# Reading a nanobody interface with a Cro/CI family regulator

The starting design is a nanobody, modelled against a bacterial transcriptional regulator of the Cro/CI family with all three of its CDR loops in contact. Every structure and binding outcome here is a computer prediction, and none comes from an assay.

Target: MNEIVRSRLGELLSQRAISKGLGITPQAVNQWFSKSVIPPRFVLQLCELTGWKVIPHEIRPDLYPSTDDGLPETLRGTSHAEQSEV

Starting design: QVQLVESGGGLVQAGGSLRLSCAASGRTGSILAVGWFRQAPGKEREFVAVVQMFIDSTDYAHSVKGRFTISRDNAKNTVYLQMNSLKPEDTAVYYCAVRLLGLGNGRYSYWGQGTQVTVSS

A model of the two together, with the target as the first chain:
Amino acid sequence: MNEIVRSRLGELLSQRAISKGLGITPQAVNQWFSKSVIPPRFVLQLCELTGWKVIPHEIRPDLYPSTDDGLPETLRGTSHAEQSEV
Amino acid sequence: QVQLVESGGGLVQAGGSLRLSCAASGRTGSILAVGWFRQAPGKEREFVAVVQMFIDSTDYAHSVKGRFTISRDNAKNTVYLQMNSLKPEDTAVYYCAVRLLGLGNGRYSYWGQGTQVTVSS
Repeated sequence: MNEIVRSRLGELLSQRAISKGLGITPQAVNQWFSKSVIPPRFVLQLCELTGWKVIPHEIRPDLYPSTDDGLPETLRGTSHAEQSEV
Repeated sequence: QVQLVESGGGLVQAGGSLRLSCAASGRTGSILAVGWFRQAPGKEREFVAVVQMFIDSTDYAHSVKGRFTISRDNAKNTVYLQMNSLKPEDTAVYYCAVRLLGLGNGRYSYWGQGTQVTVSS
């Protein structure tokens, strides 16, 4: 992920909040930020923690080449506020 | 896996205030967001407010913005809806609901039983 996306992630979530939300060690989260690489299996959950304010395409465009890739169906094709699902 | 109990509904005069509570129990560590919804007789259920559990983010329906405030008390696993300047149009059954981490579908998976709010003129 690029530096702008890494900075936005850090503004939305502390590394401690990521560690708690994903059930992983703080050291592993710190390495993700140091390397600017999120492991594939955590990309969707991390985006979910941000309320989809950061999307899979922004984190791993190599895995999610389209802006809609990995998004829930309620968010595909539109900008979405997280409160519209029923 | 998650149980939700709403409380705090009742009858109130227009211009008055109520505070609704949504108490969560069970596997609450997986709760990503808590939302409030309402349904008046003969109407579709509508969104009222939401709070995210892992980021500092709240949002409101336009009809309640500035009058309602959603908040949380993580120690009690409880989310509140403070409703001020109530209008007769706010009369409805109010439901809390939760979104769970890991489902990835943007849907609310567990719903409370609802609590009646009646605003008289």

Positions are numbered sequentially, without an antibody scheme. In CDR1, L32 rests on the target's helical E48 and L49. In CDR2, F54 lies against target G21 and L49, and I55 against target L12, L13, T50 and K53.

In CDR3, L101 also touches target E48 and L49, while G102 makes a backbone hydrogen bond to E48. Near the target's C-terminus, binder R99 forms a salt bridge with E85, Y108 leans on E85, and framework F37 meets V86.

All substitutions are in the binder, and each design is compared with its parent, the best design so far.

## L to V at position 101, G to L at position 106

Q: In CDR3, L101 touches target E48 and L49, and G106 grazes P72 and E85. Do these substitutions diminish predicted binding?

A: No, it is greatly enhanced, and this design becomes the parent. V101 meets target Q45 and L49, and L106 reaches L75, while R99 and Y108 release E85. The added hydrophobic contact may help, but neither substitution can be credited alone.

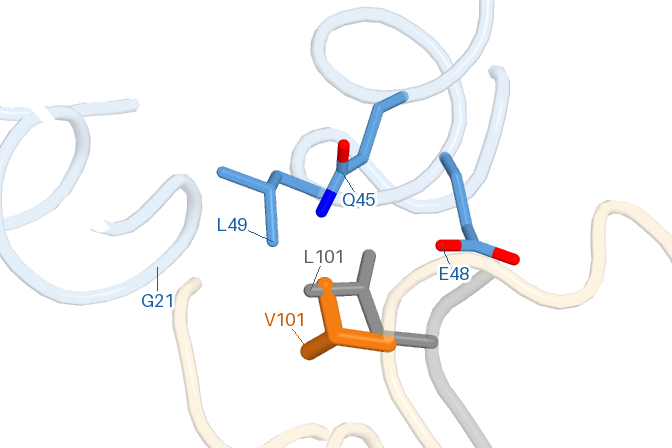
L to V at position 101 (old side chain gray, new orange), with target Q45, E48 and L49 in blue. These views use one predicted model apiece and draw its polar contacts as dashes; some don't hold up in repeat predictions, and the text doesn't count them.

## L to G at position 32, L to M at position 106

Q: L32 rests on target E48 and L49, and L106 on L75. How would you characterise predicted binding with G and M there?

A: Severely impaired, so the parent stays. No reliable placement emerges. Glycine removes a hydrophobic side chain, a plausible cost, though methionine may contribute.

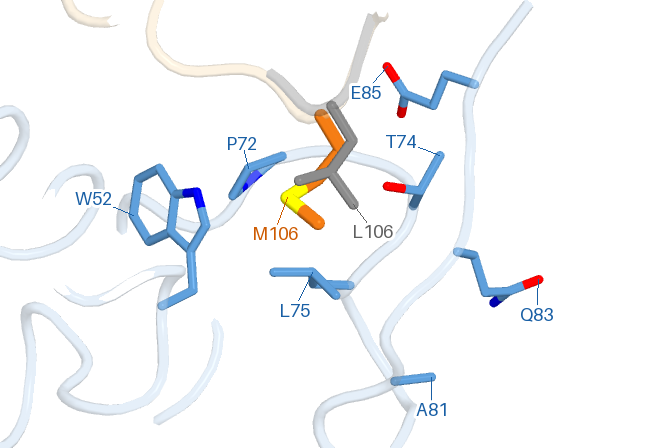
L to M at position 106, near target P72 and L75.

## G to L at position 104

Q: G104 in CDR3 makes a backbone hydrogen bond to target E48. What does leucine here do to predicted binding?

A: It greatly enhances binding in the model, giving a new parent. L104 keeps the bond and nestles against target L44, Q45, E48 and W52. It probably covers nonpolar surface that glycine leaves bare.

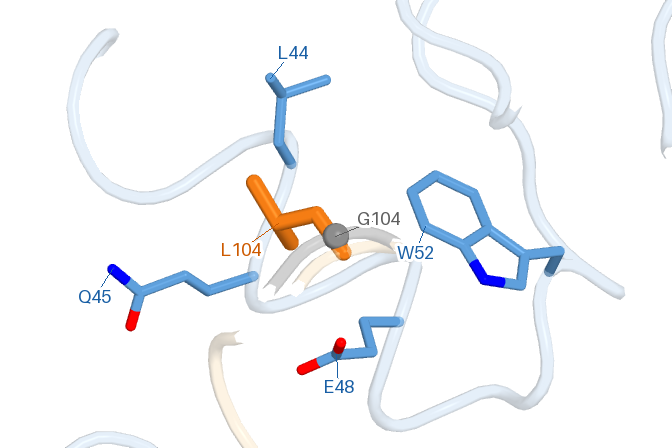
G to L at position 104, with target L44, Q45, E48 and W52.

## Q to N at position 52, S to E at position 57

Q: In CDR2, Q52 brushes target G51, and S57 brushes K53. Suppose N and E were present: would the modelled binder be poorer?

A: Yes, poorer, and both are dropped. Yet N52 hydrogen-bonds to the target's L49 backbone, and E57 forms a salt bridge with K53. These contacts do not explain the loss, though polar groups may give up more in hydration than they gain.

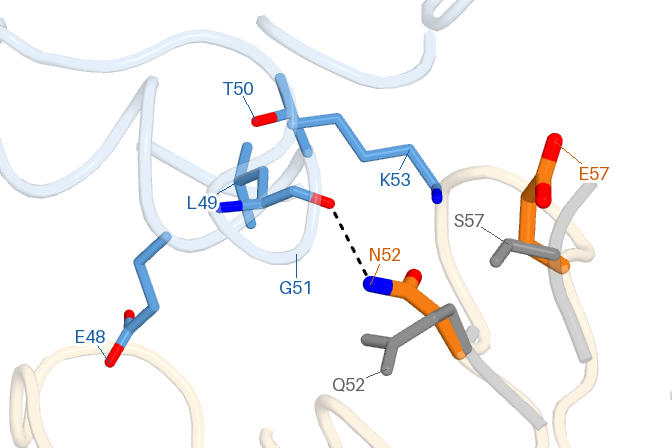
Q to N at position 52 and S to E at position 57, near target L49 and K53.

## L to R at position 104

Q: L104 lies against target L44, Q45, E48 and W52. Does arginine raise, lower or preserve predicted binding?

A: It lowers it sharply, so leucine stays. R104 retains the backbone bond to target E48 but packs only against L44. A charged side chain seems ill suited to this patch, despite the nearby glutamate.

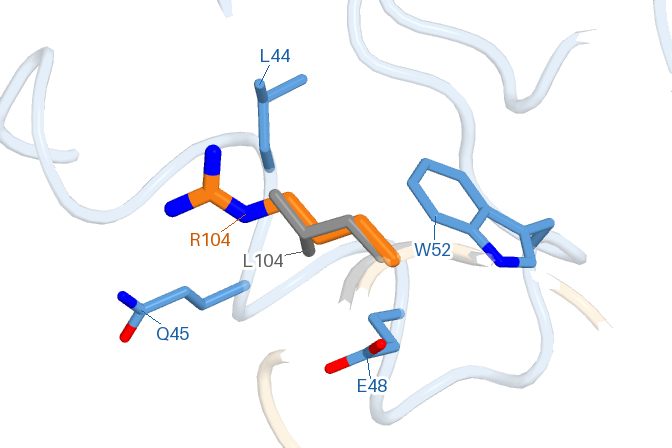
L to R at position 104, with target L44, E48 and W52.

## L to N at position 32

Q: L32 covers target E48 and L49. Could you tell me whether the asparagine design loses or gains predicted affinity?

A: It loses predicted affinity and is set aside. N32 hydrogen-bonds to the target's E48 backbone, which apparently cannot repay the lost leucine packing.

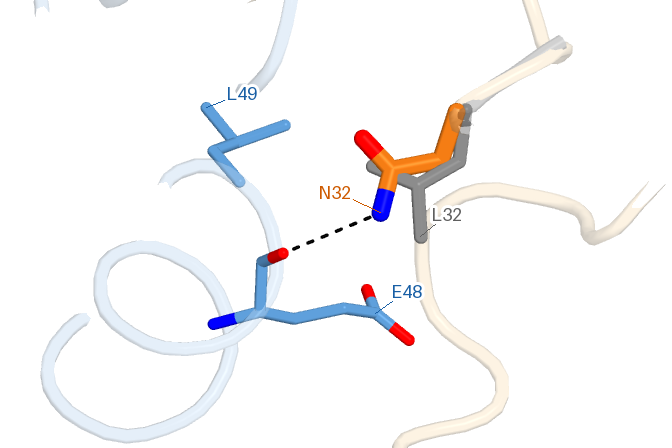
L to N at position 32, beside target E48 and L49.

## V to P at position 101

Q: In the current parent, V101 touches target L49. Does proline diminish predicted binding?

A: Yes, drastically, so valine stays. The model cannot place this binder with confidence. Proline restricts the backbone and may distort the CDR3 stretch that bonds to target E48.

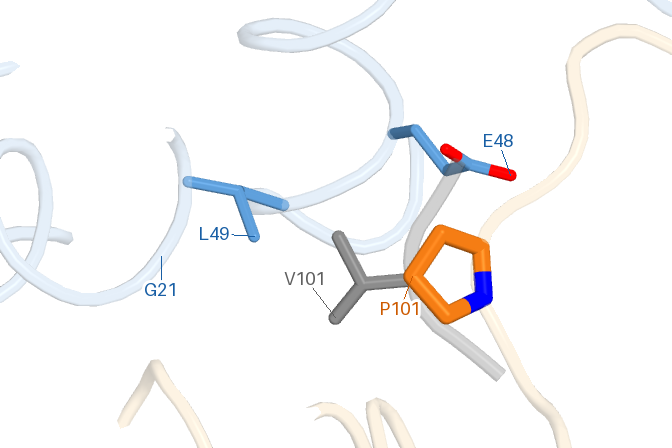
V to P at position 101, near target E48 and L49.

## L to A at position 103, L to F at position 106

Q: L103 in CDR3 bonds to target E48 through its backbone, and L106 touches L75. What is the predicted outcome with A and F there?

A: Essentially unchanged binding, and the parent is retained. A103 only skims target E48, while F106 spreads over W52, P72 and L75. Both substitutions may be tolerated, or a gain may offset a loss.

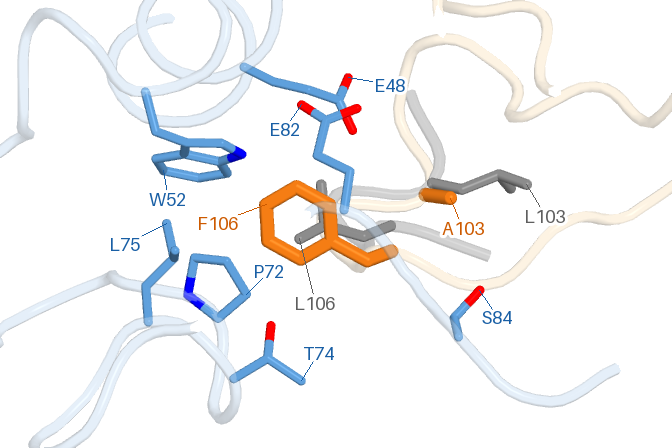
L to A at position 103 and L to F at position 106, with target E48, W52, P72 and L75.

## I to H at position 55, L to N at position 106

Q: I55 sits among target L12, L13, T50 and K53, and L106 meets L75. What do H and N do to predicted binding?

A: They impair it badly and are discarded. No dependable pose is found. Both put polar groups where target leucines meet the binder, so either could be responsible.

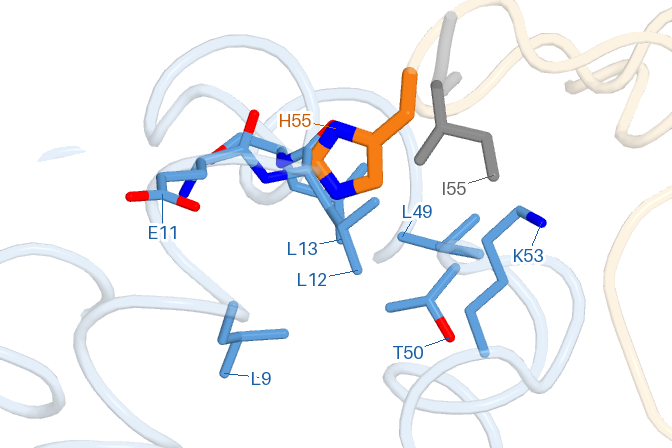
I to H at position 55, laid onto the parent's pose near target L12, L13, T50 and K53.

## Q to H at position 52, L to Y at position 104

Q: Q52 hardly reaches target G51, while L104 contacts L44, Q45, E48 and W52. With H and Y present, would the modelled binder be poorer?

A: Yes, much poorer, and the parent stands. H52 touches target L49 and hydrogen-bonds to the E48 and L49 backbone. Y104 keeps leucine's contacts, but binder L106 loses target L75. The larger ring might displace CDR3, though histidine's share is unknown.

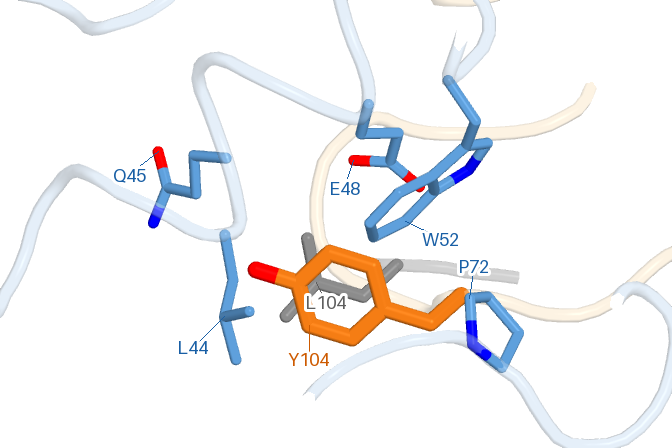
L to Y at position 104, with target L44, Q45, E48 and W52.

## L to F at position 104, L to G at position 106

Q: L104 occupies the patch by target L44 and W52, and L106 touches L75. Do F and G raise, lower or preserve predicted binding?

A: They lower it steeply, and both leucines stay. F104 keeps the same partners, but G106 merely grazes target T74 and E85, and binder F54 loses a contact the parent makes with target A17. Lost packing at 106 is a plausible cause, though the ring may also matter.

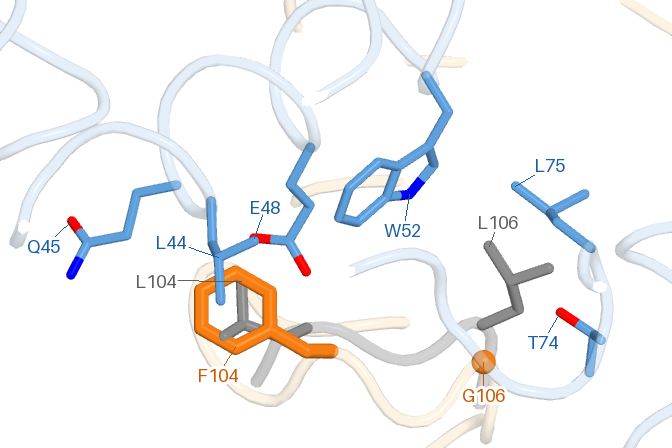
L to F at position 104 and L to G at position 106, with target L44, W52 and L75.

## F to V at position 54

Q: F54 in CDR2 spans target A17, G21 and L49. Does the valine design lose or gain predicted affinity?

A: It loses a great deal in the prediction and is dropped. Its placement is uncertain. Valine may be too short to bridge these helical surfaces.

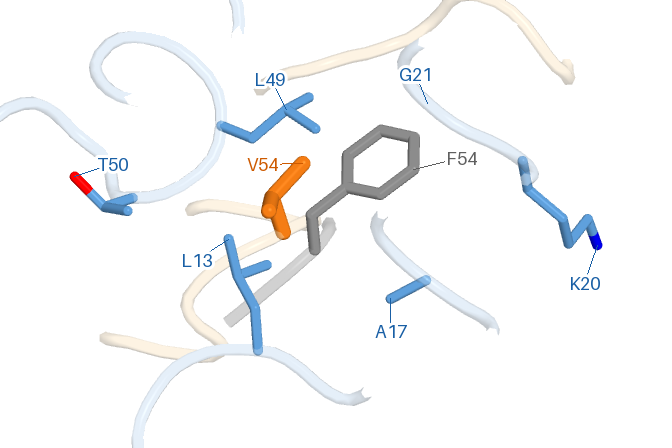
F to V at position 54, laid onto the parent's pose near target A17, G21 and L49.

## L to N at position 103, N to D at position 105

Q: In CDR3, L103 makes its backbone bond to target E48, and N105 brushes E48 and P72. Do N and D diminish predicted binding?

A: No, it is about the same, and the parent continues. Both new residues touch the target only lightly. Elsewhere, binder F47 and Y108 pick up target E85, and L106 reaches V86. The side chains at 103 and 105 seem to matter little, unless these gains mask a cost.

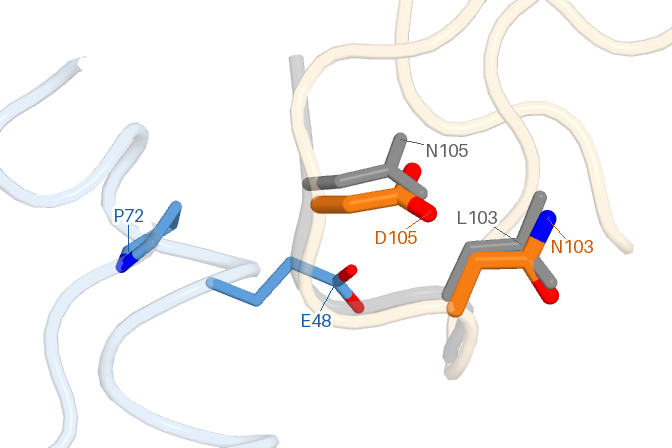
L to N at position 103 and N to D at position 105, near target E48 and P72.

## F to I at position 54

Q: F54 rests on target A17, G21 and L49. How would you characterise predicted binding with isoleucine?

A: Heavily impaired, with no trustworthy pose, so phenylalanine stays. Isoleucine is larger than valine, but its branched shape probably cannot replace a flat ring.

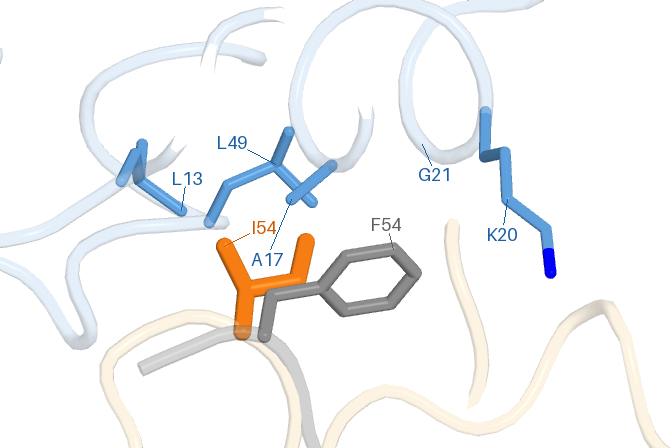
F to I at position 54, laid onto the parent's pose near target A17, G21 and L49.

## F to L at position 54

Q: F54 again starts against target A17, G21 and L49. What does leucine do to predicted binding?

A: It impairs it greatly and is not kept. The binder again finds no convincing position. Three aliphatic replacements fare alike, suggesting that hydrophobicity is not enough. Target G21 has no side chain, so a ring may lie especially close to the helix.

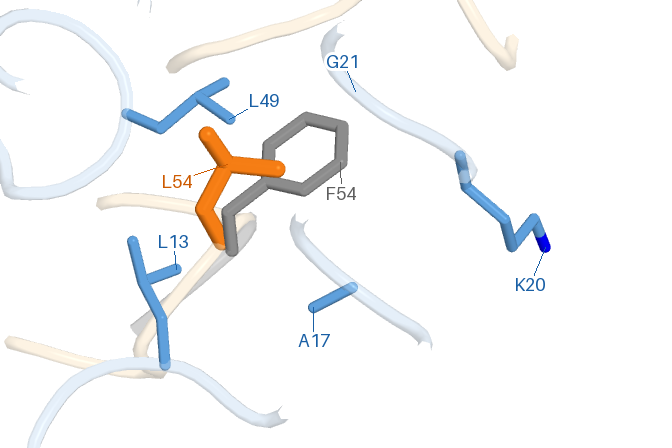
F to L at position 54, laid onto the parent's pose near target A17, G21 and L49.

## L to N at position 32, L to G at position 106

Q: L32 contacts target E48 and L49, and L106 contacts L75. Suppose N and G replaced them: would the modelled binder be poorer?

A: Yes, far poorer, and the parent holds. N32 bonds to the target's E48 backbone, and G106 skims P72 and T74. Binder R107 gains target T74, but F54 loses A17. The drop exceeds that of N32 alone, suggesting that L106 contributes in its own right.

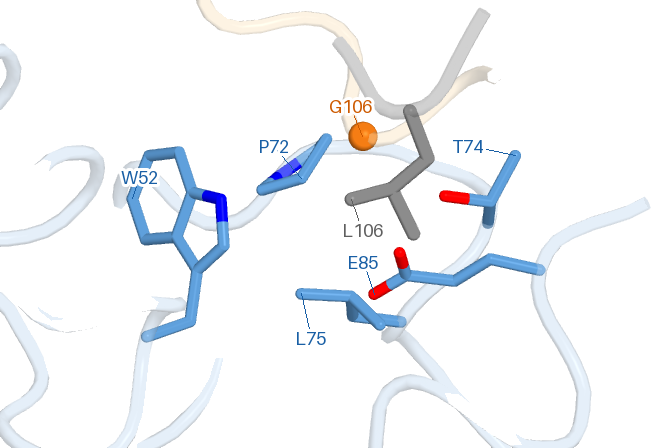
L to G at position 106, near target P72, T74 and L75.

## I to R at position 55

Q: I55 fits among target L12, L13, T50 and K53. Does arginine raise, lower or preserve predicted binding?

A: It lowers it greatly, so isoleucine stays. The binder adopts a different pose, with R55 forming a salt bridge to target E48. The original site, lined by leucines and a lysine, probably disfavors a positive charge.

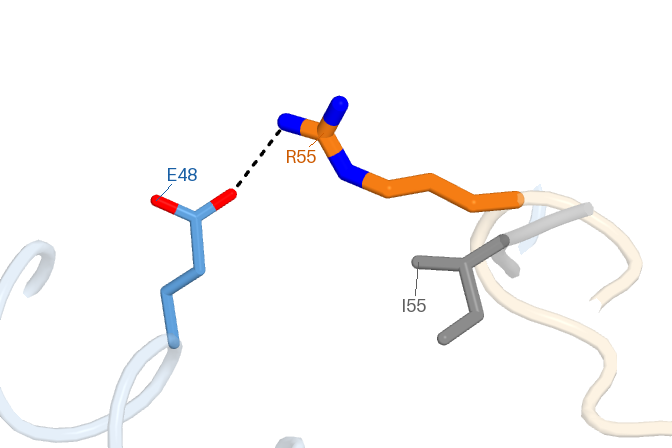
I to R at position 55, with the parent laid onto the new pose beside target E48.

## L to G at position 32

Q: L32 lies on target E48 and L49. With glycine as the only substitution, is predicted affinity lost or gained?

A: Much predicted affinity is lost, and the parent remains. G32 makes no lasting target contact. This substitution could by itself account for the earlier drop alongside M106, probably through lost packing.

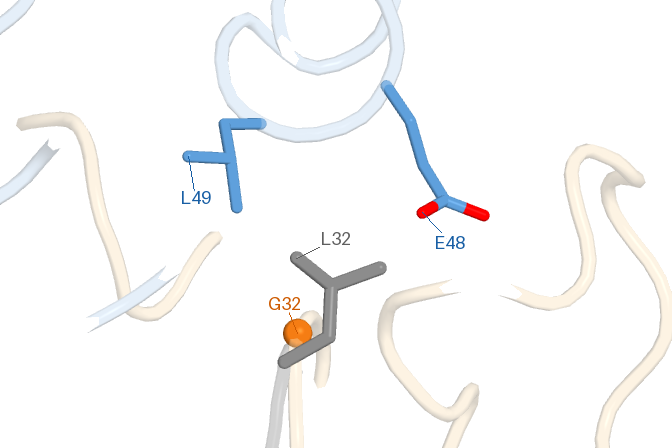
L to G at position 32, beside target E48 and L49.

## The final design and what the target wants

The best design carries L to V at position 101, G to L at position 104 and G to L at position 106. It is predicted to bind far better than the start, with a confidently modelled interface.

Final design: QVQLVESGGGLVQAGGSLRLSCAASGRTGSILAVGWFRQAPGKEREFVAVVQMFIDSTDYAHSVKGRFTISRDNAKNTVYLQMNSLKPEDTAVYYCAVRLVGLLNLRYSYWGQGTQVTVSS

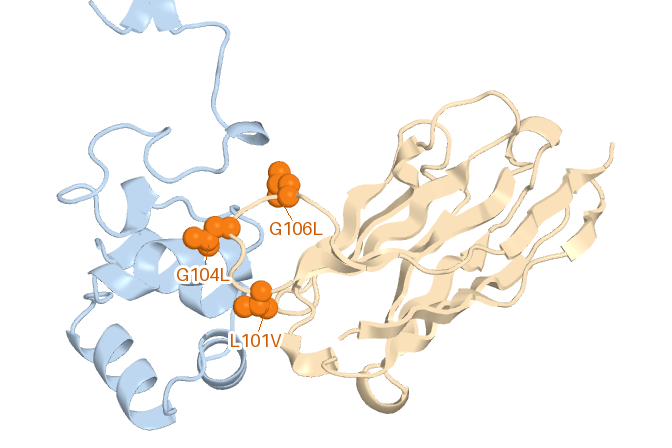
The final complex, with the target pale blue, the binder pale orange and the substituted side chains as orange spheres.

The predictions favor well-fitted hydrophobic side chains around the target's E48 and L49 helix. Binder L32 covers those residues, V101 touches L49, and the backbone at positions 102 to 104 hydrogen-bonds to E48. Leucine at 104, against target L44 and W52, is the clearest single gain. CDR2 does best with the ring of F54 over target G21, and with I55 against L12 and L13. Position 106 favors a sizeable nonpolar residue on target L75, while 103 and 105 appear more permissive.

The predictions disfavor glycine or asparagine at 32, aliphatic residues at 54, arginine at 55 or 104, and proline at 101. Rings at 104 and glycine at 106 are suspect, though tested only alongside other substitutions. In these models, a new hydrogen bond or salt bridge does not make up for lost hydrophobic packing.